Student: The target is the quinol monooxygenase YgiN from Pseudonocardia endophytica: MVARYRTAPADADDVARLLVDYAPQVRDEPGCVSFVAARSPDDPASFVLLEHYRDQSAFDQHVNSEHYAAVARDKIRPLLTERAVEFYDTVE

The starting design is an antibody Fv: VH: QVQLQESGPGLVKPSQTLSLTCTVSAYSITGGGHWNWIRQHPGKGLEWIGYILSSGRIIYNPSLKSRVTISRDTSKNQFSLKLSSVTAADTAVYYCARVGEKGSDNSWGQGTTLTVSS VL: DIQMTQSPSSLSASVGDRVTITCRASQNILNELAWYQQKPGKVPKPLIYSASNLQSGVPSRFSGSGSGTDFTLTISSLQPEDVATYFCHQIGSRLWTFGAGTKLELK

This is the structural model for those sequences.
Amino acid sequence: MVARYRTAPADADDVARLLVDYAPQVRDEPGCVSFVAARSPDDPASFVLLEHYRDQSAFDQHVNSEHYAAVARDKIRPLLTERAVEFYDTVE
Amino acid sequence: QVQLQESGPGLVKPSQTLSLTCTVSAYSITGGGHWNWIRQHPGKGLEWIGYILSSGRIIYNPSLKSRVTISRDTSKNQFSLKLSSVTAADTAVYYCARVGEKGSDNSWGQGTTLTVSS
Amino acid sequence: DIQMTQSPSSLSASVGDRVTITCRASQNILNELAWYQQKPGKVPKPLIYSASNLQSGVPSRFSGSGSGTDFTLTISSLQPEDVATYFCHQIGSRLWTFGAGTKLELK
Repeated sequence: MVARYRTAPADADDVARLLVDYAPQVRDEPGCVSFVAARSPDDPASFVLLEHYRDQSAFDQHVNSEHYAAVARDKIRPLLTERAVEFYDTVE
Repeated sequence: QVQLQESGPGLVKPSQTLSLTCTVSAYSITGGGHWNWIRQHPGKGLEWIGYILSSGRIIYNPSLKSRVTISRDTSKNQFSLKLSSVTAADTAVYYCARVGEKGSDNSWGQGTTLTVSS
Repeated sequence: DIQMTQSPSSLSASVGDRVTITCRASQNILNELAWYQQKPGKVPKPLIYSASNLQSGVPSRFSGSGSGTDFTLTISSLQPEDVATYFCHQIGSRLWTFGAGTKLELK
């Protein structure tokens, strides 16, 4: 999954900090293969998340997790002026 | 279990400011979740007005943002809605609701009817 | 803003019928959709959270399915007490949106 975030400029550092806290919790999920959050150097209010889960069941467990609700939904989401998600299958 | 109760005037005149209060018991409004105001026009669907987070951050429905203010009083465990310049189109049942960190944590007040009448 | 298109706007069905109500989101909201039941004069009652999880005390004849943009509420065998209006609700963005509702009546 690829997620694209945009924030207000004033909130960008807070979102970065929340993503630093959030990323290890996602990586600890049994079904998470990888999770990378990146911030654009040219547009500090723009972020991309590269998320890889083993299958649909692993992704369902991710969105139902306590850390997803507590951090992603309750703390990060309200700071996002834009959020888009796209799904891909790995070519391997 | 968290309990929510709306209170307000029941009747307001056009151009006045509507003021509603949600009193919360058995749970702190600083304890987590989204603390919402939602309304329903007679015979119509549900319209989300906005929420306040436990942090104090507020998000409004853009269609109402110019007229709406949400606030809280943590010492009274209350959060409030003000809607300015009301018209007959603002006649509705107004609900307060908590949606917690878990999706199963979903609690609503009983609703309070507001009528805007000249 | 994420628009929610709920269909049908109304339907009539007989006791024992399988009933299907749909919601479509204008963009991907993952599983971040809830379903509510509202009887006349009553507060909306939460039925389903995260697209498919039943709230406590909700009868097993209710089920939710879907992810992404297309979501379905199903009543496997309609009972008289299921006469109500049903709403979907998206929380996939910071701005929340309800569907317009589906009024379910007995034939």

How does it sit?

Tutor: Every structure and change in binding here is a prediction, not a measurement. Numbering runs sequentially along each chain, and residues without a chain label are the target's. Light-chain L30 covers the hydrophobic F59, V85 and F87, while light-chain E32 pairs with R77. Heavy-chain R57 and K102 form salt bridges with target D11 and E66, respectively.

Student: Round 1 is heavy-chain Y51W + light-chain L30R + light-chain E32K. The tyrosine grazes P78, the leucine covers that hydrophobic patch, and the glutamate holds Y68 and R77. What happens?

Tutor: Predicted affinity falls, and no reliable pose emerges. Positive charges beside hydrophobic residues and R77 probably fit poorly, though no substitution is isolated.

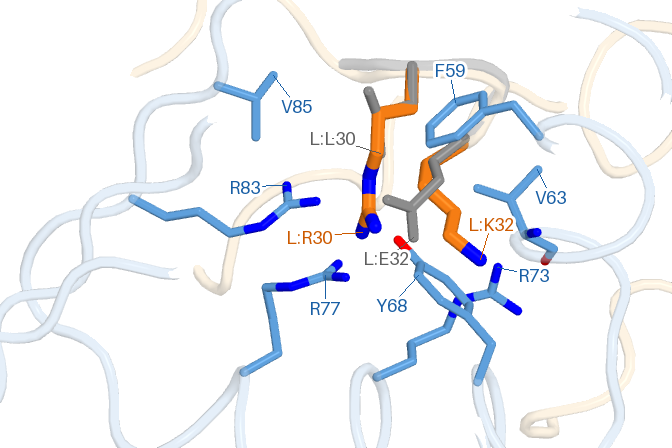
Light-chain L30R + E32K overlaid on the earlier pose near target F59, V85 and R77, with old side chains gray, new ones orange and target residues blue. Throughout, dashed lines are the polar contacts of just the one model drawn; the text follows the consensus of the predictions, so the two can differ.

Student: Round 2 is heavy-chain I59V + light-chain S93D + light-chain R94H. The isoleucine skims P78 and the serine R77; the arginine lies against R77, P78 and T81 and hydrogen-bonds to L80's backbone.

Tutor: The combination is predicted to be harmful. Its pose is uncertain, but losing the arginine's reach may contribute.

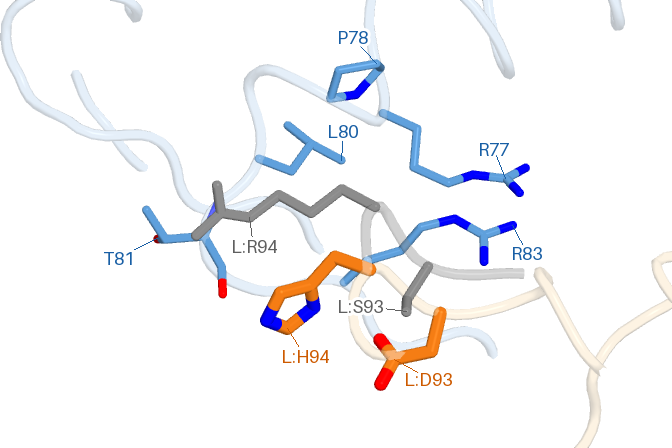
Light-chain S93D + R94H near target R77, P78, L80 and T81.

Student: Round 3 is light-chain E32D alone. The glutamate hydrogen-bonds to Y68 and salt-bridges R77.

Tutor: Predicted binding is weaker, with no dependable pose. Aspartate keeps the charge but may be too short in these surroundings.

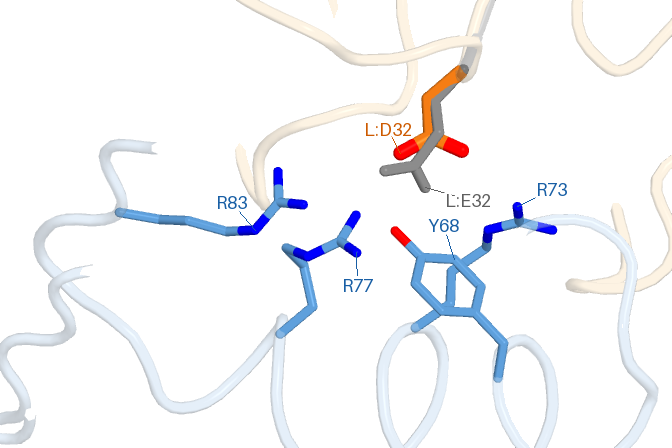
Light-chain E32D overlaid on the earlier pose near target Y68 and R77.

Student: And replacing that same glutamate in round 4, light-chain E32Y?

Tutor: Predicted affinity decreases. The placement is unresolved, but a neutral ring presumably cannot replace an acid beside R77.

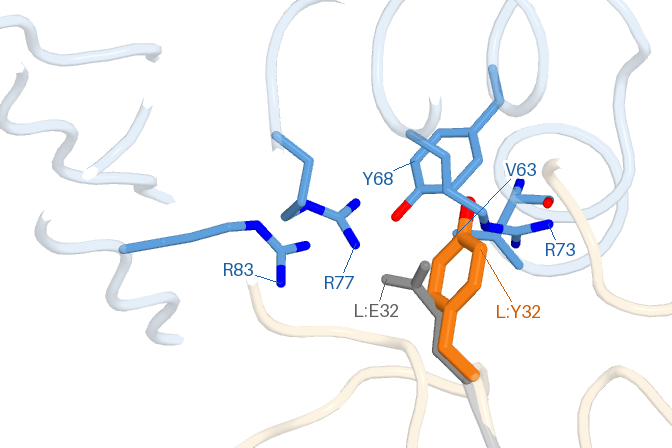
Light-chain E32Y overlaid on the earlier pose near target Y68, R73 and R77.

Student: Round 5 is light-chain N31L, where asparagine rests against V63.

Tutor: Predicted affinity rises, making this the template, the best design so far and the base for further substitutions. Leucine touches D60 as well as V63, and light-chain N53 gains a hydrogen bond to N64. A nonpolar side chain probably suits V63 better.

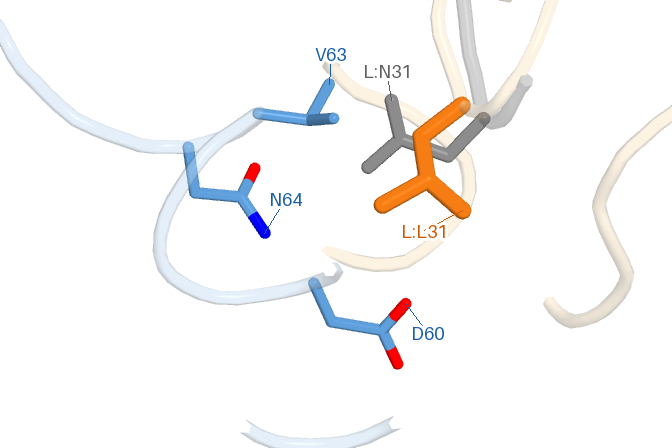
Light-chain N31L beside target D60, V63 and N64.

Student: Round 6 is heavy-chain L53H + heavy-chain G100D + light-chain N28D. The leucine touches P78, the glycine's backbone hydrogen-bonds to R73, and the asparagine meets V85.

Tutor: Predicted binding is far weaker. There is no trustworthy pose, though added polarity against P78 and V85 could be costly.

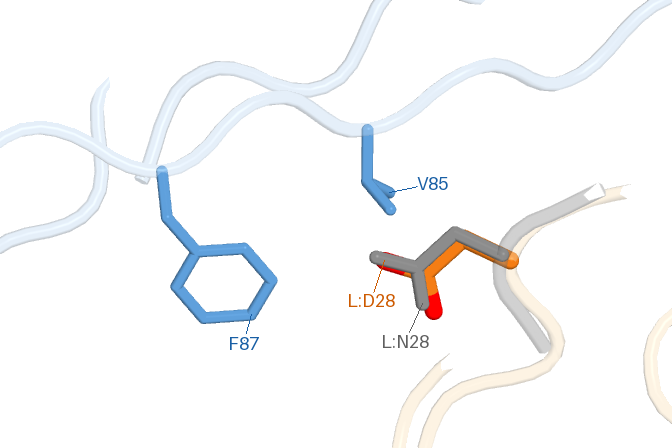
Light-chain N28D overlaid on the earlier pose near target V85 and F87.

Student: Round 7 is light-chain R94G. Here the arginine lies along P78 and T81 and hydrogen-bonds to P78's backbone.

Tutor: That is predicted to be severely damaging, and the pose becomes uncertain. Glycine removes the side chain and may loosen the loop, suggesting this arginine is an anchor.

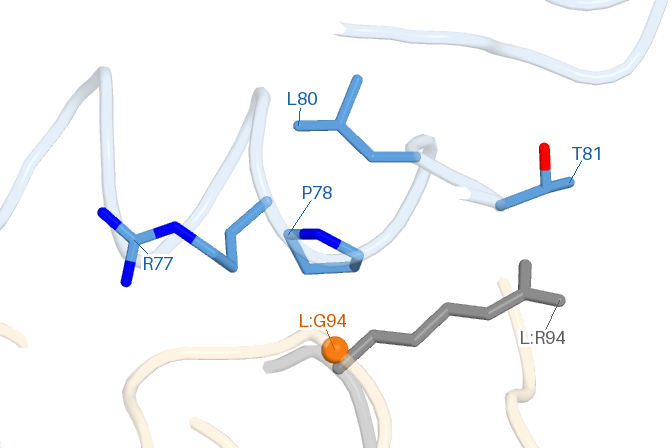
Light-chain R94G near target P78, L80 and T81.

Student: Round 8 is heavy-chain L53V + G103T. The leucine contacts P78, and the glycine hardly reaches R73.

Tutor: Predicted affinity increases, and both enter the template. Valine keeps the P78 contact, while threonine brushes V63, N64, A69 and R73. R73 trades hydrogen bonds with the heavy-chain backbone for a salt bridge to light-chain E32, and heavy-chain E101 no longer sits near the like-charged D74. Better charge pairing may explain the joint gain.

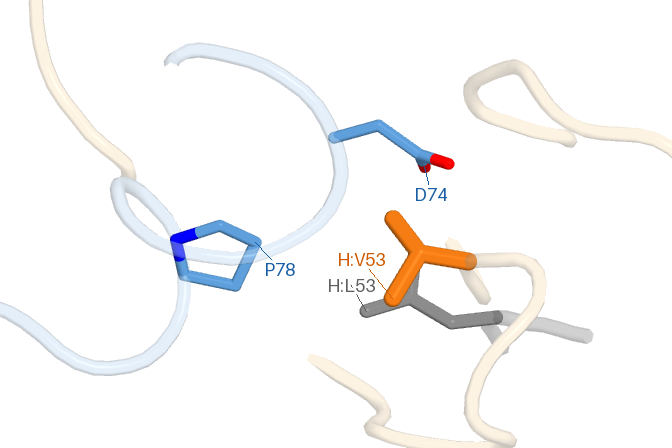
Heavy-chain L53V near target D74 and P78.

Student: Round 9 is heavy-chain V99N, at a position without steady target contact.

Tutor: It is predicted to be helpful and joins the template. Asparagine makes no lasting contact either, although light-chain R94 gains a hydrogen bond to P78's backbone. Any effect seems indirect.

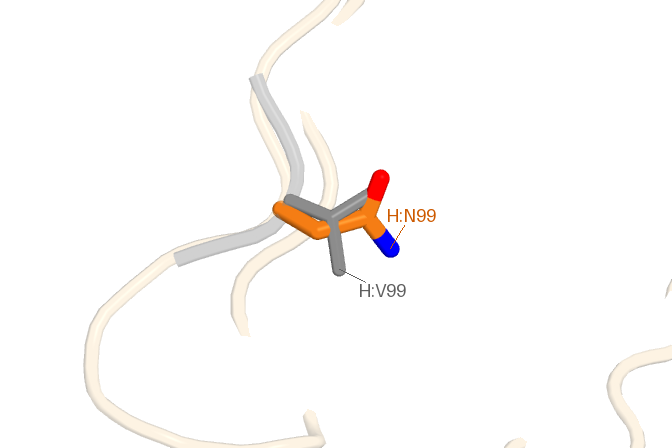
Heavy-chain V99N, with no target residue close enough to draw.

Student: Round 10 is heavy-chain R57T + K102L, replacing the salt-bridge partners of D11 and E66.

Tutor: Predicted affinity falls. Threonine only grazes P78 and L79, and leucine touches E66 without pairing charges. Losing both bridges may matter, but contacts with D74, V85 and M1 also disappear.

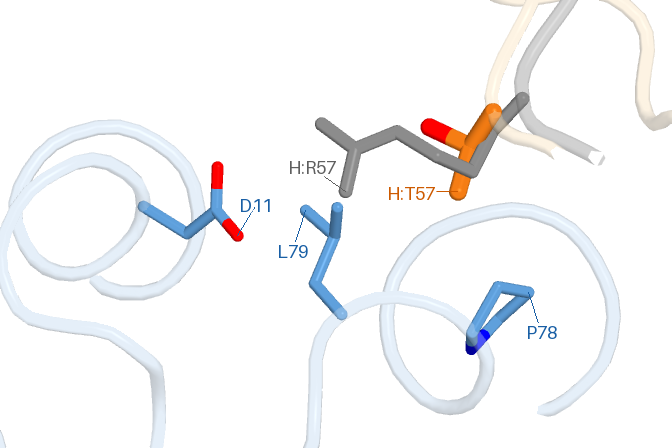
Heavy-chain R57T near target D11, P78 and L79.

Student: Round 11 changes only E66's partner, with heavy-chain K102T.

Tutor: It is predicted to be tolerated, with about the same affinity, and the template keeps lysine. Threonine still touches E66, so that salt bridge looks dispensable.

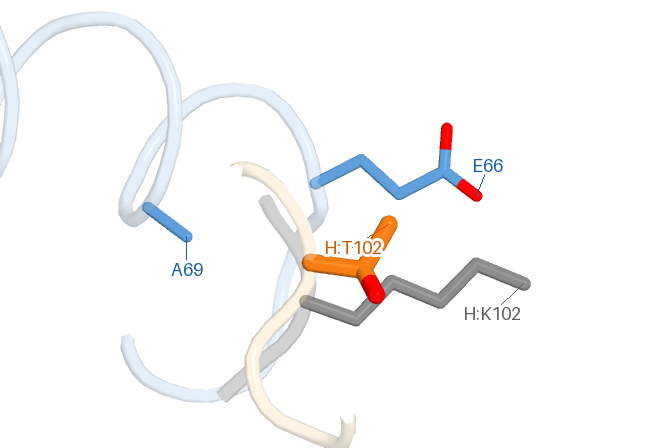
Heavy-chain K102T beside target E66 and A69.

Student: Round 12 is light-chain S50Q. The serine hydrogen-bonds to N64.

Tutor: Predicted binding is weaker. Glutamine leans on N64 and bonds to V63's backbone instead, while heavy-chain H34 and T103 lose hydrogen bonds to target R73. The longer side chain may nudge the interface out of register.

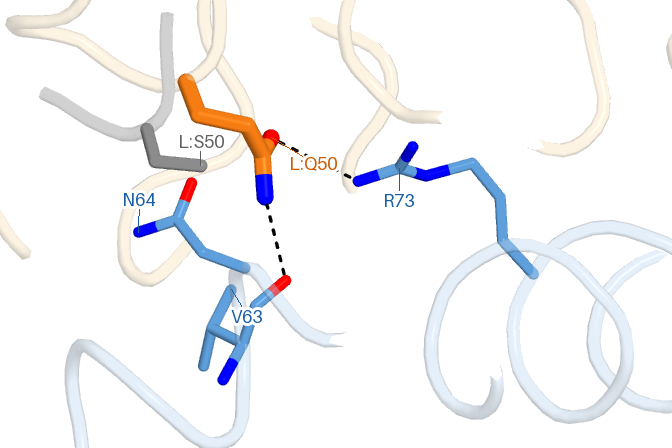
Light-chain S50Q near target V63, N64 and R73.

Student: Round 13 is heavy-chain H34Y + light-chain L31N. The histidine touches R73 and D74 and bonds to R73's backbone; the leucine now covers F59, D60 and V63.

Tutor: Predicted affinity decreases sharply. Tyrosine keeps the histidine's contacts and adds P78, but asparagine retains only V63, and other hydrogen bonds to R73 and D74 vanish. Undoing round 5 probably hurts, and tyrosine's bulk may too.

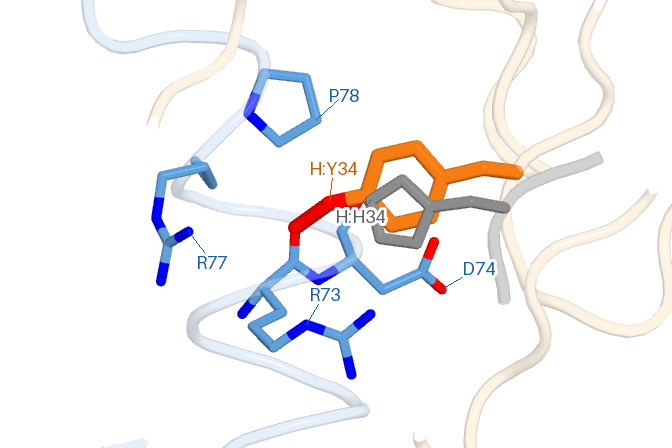
Heavy-chain H34Y near target R73, D74 and P78.

Student: Round 14 is heavy-chain T103H + light-chain E32L. The threonine hydrogen-bonds to R73; the glutamate bonds to Y68 and now bridges R73, R77 and R83.

Tutor: The pair is predicted to be very harmful, leaving no convincing pose. Depriving clustered arginines of their acid is a plausible cause, though histidine may share the blame.

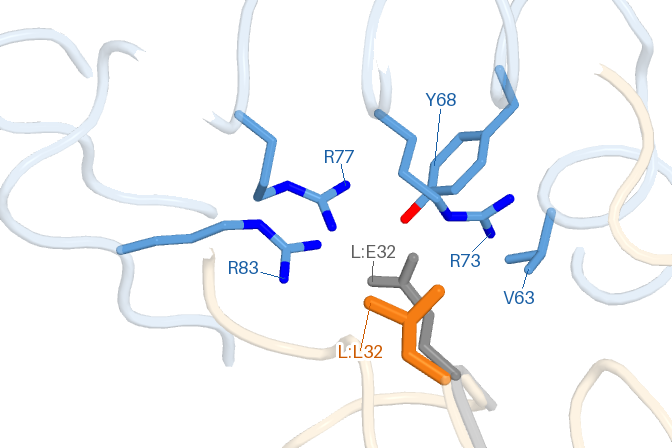
Light-chain E32L overlaid on the earlier pose near target R73, R77 and R83.

Student: Round 15 is heavy-chain H34T + light-chain E32D + light-chain S50N. The histidine meets R73 and D74, the glutamate Y68 and those arginines, and the serine N64.

Tutor: Together they are predicted to be advantageous, and all enter the template. Threonine just reaches D74, aspartate holds Y68, R77 and R83, and asparagine bonds to N64 and V63's backbone. Heavy-chain G100 regains its backbone bond to R73. Aspartate alone fares worse in round 3, so either its new surroundings suit it or the other substitutions outweigh its cost.

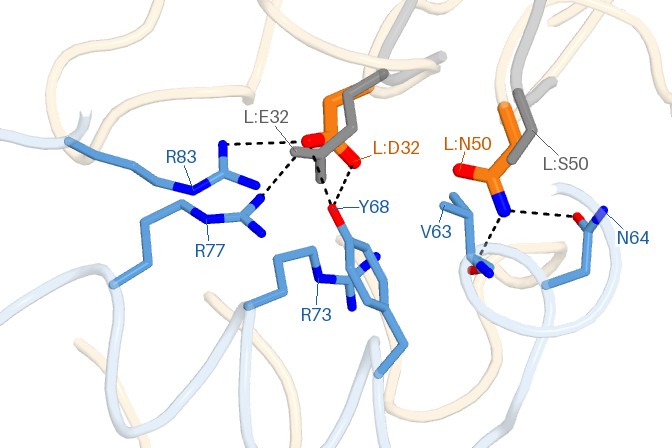
Light-chain E32D + S50N near target V63, N64, Y68, R77 and R83.

Student: Round 16 is heavy-chain R57I + light-chain L30P + light-chain N50S. The arginine bridges D11 and touches L79, the leucine covers M1, F59, V85 and F87, and the asparagine bonds to V63 and N64.

Tutor: Predicted binding is stronger, and all are kept. Isoleucine rests on L79 without the D11 bridge, proline covers F59, V85 and F87, and the restored serine bonds to N64. Heavy-chain T34, N99 and T103 gain hydrogen bonds to target D74, R73 and V63, respectively. Compact side chains may let the loops settle closer, but no single substitution can be credited.

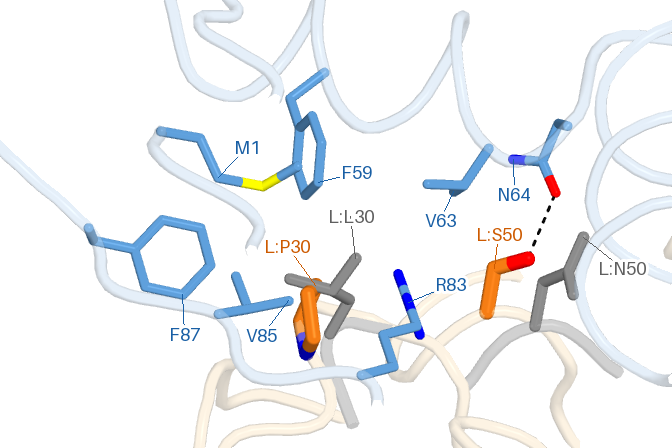
Light-chain L30P + N50S near target F59, N64, V85 and F87.

Student: Which design is best overall?

Tutor: The round 16 template, with predicted binding far stronger than at the start. It carries heavy-chain H34T + L53V + R57I + V99N + G103T and light-chain L30P + N31L + E32D: VH: QVQLQESGPGLVKPSQTLSLTCTVSAYSITGGGTWNWIRQHPGKGLEWIGYIVSSGIIIYNPSLKSRVTISRDTSKNQFSLKLSSVTAADTAVYYCARNGEKTSDNSWGQGTTLTVSS VL: DIQMTQSPSSLSASVGDRVTITCRASQNIPLDLAWYQQKPGKVPKPLIYSASNLQSGVPSRFSGSGSGTDFTLTISSLQPEDVATYFCHQIGSRLWTFGAGTKLELK

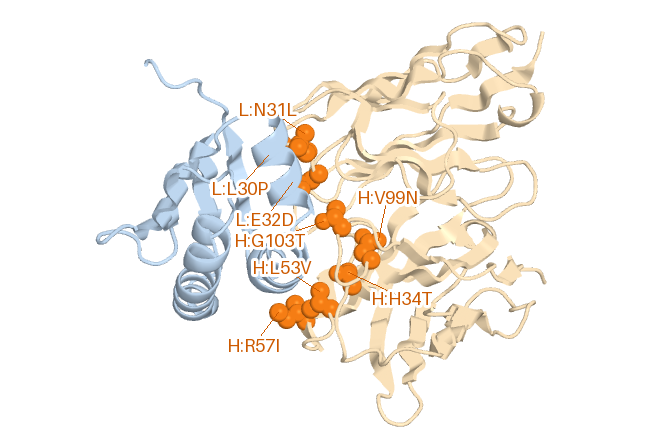
The final complex, with the target pale blue, the binder pale orange and side chains that differ from the start as orange spheres.

Student: What does this target want from a binder?

Tutor: The predictions favor nonpolar residues at light-chain 30 and 31, over F59, V63, V85 and F87. They favor an acid at light-chain 32, facing Y68, R77 and R83, and arginine at light-chain 94, along P78 and T81. Light-chain 50 suits a small hydrogen-bonding partner for N64.

On the heavy chain, threonines at 34 and 103 and isoleucine at 57 are favored within combinations, while the backbone at 99 and 100 holds target R73. The salt bridges to D11 and E66 appear negotiable.

The predictions argue against glycine at light-chain 94, glutamine at light-chain 50 and removing the acid at light-chain 32. Less certainly, since the evidence comes from combined substitutions, they also discourage placing charges against the target's hydrophobic patch.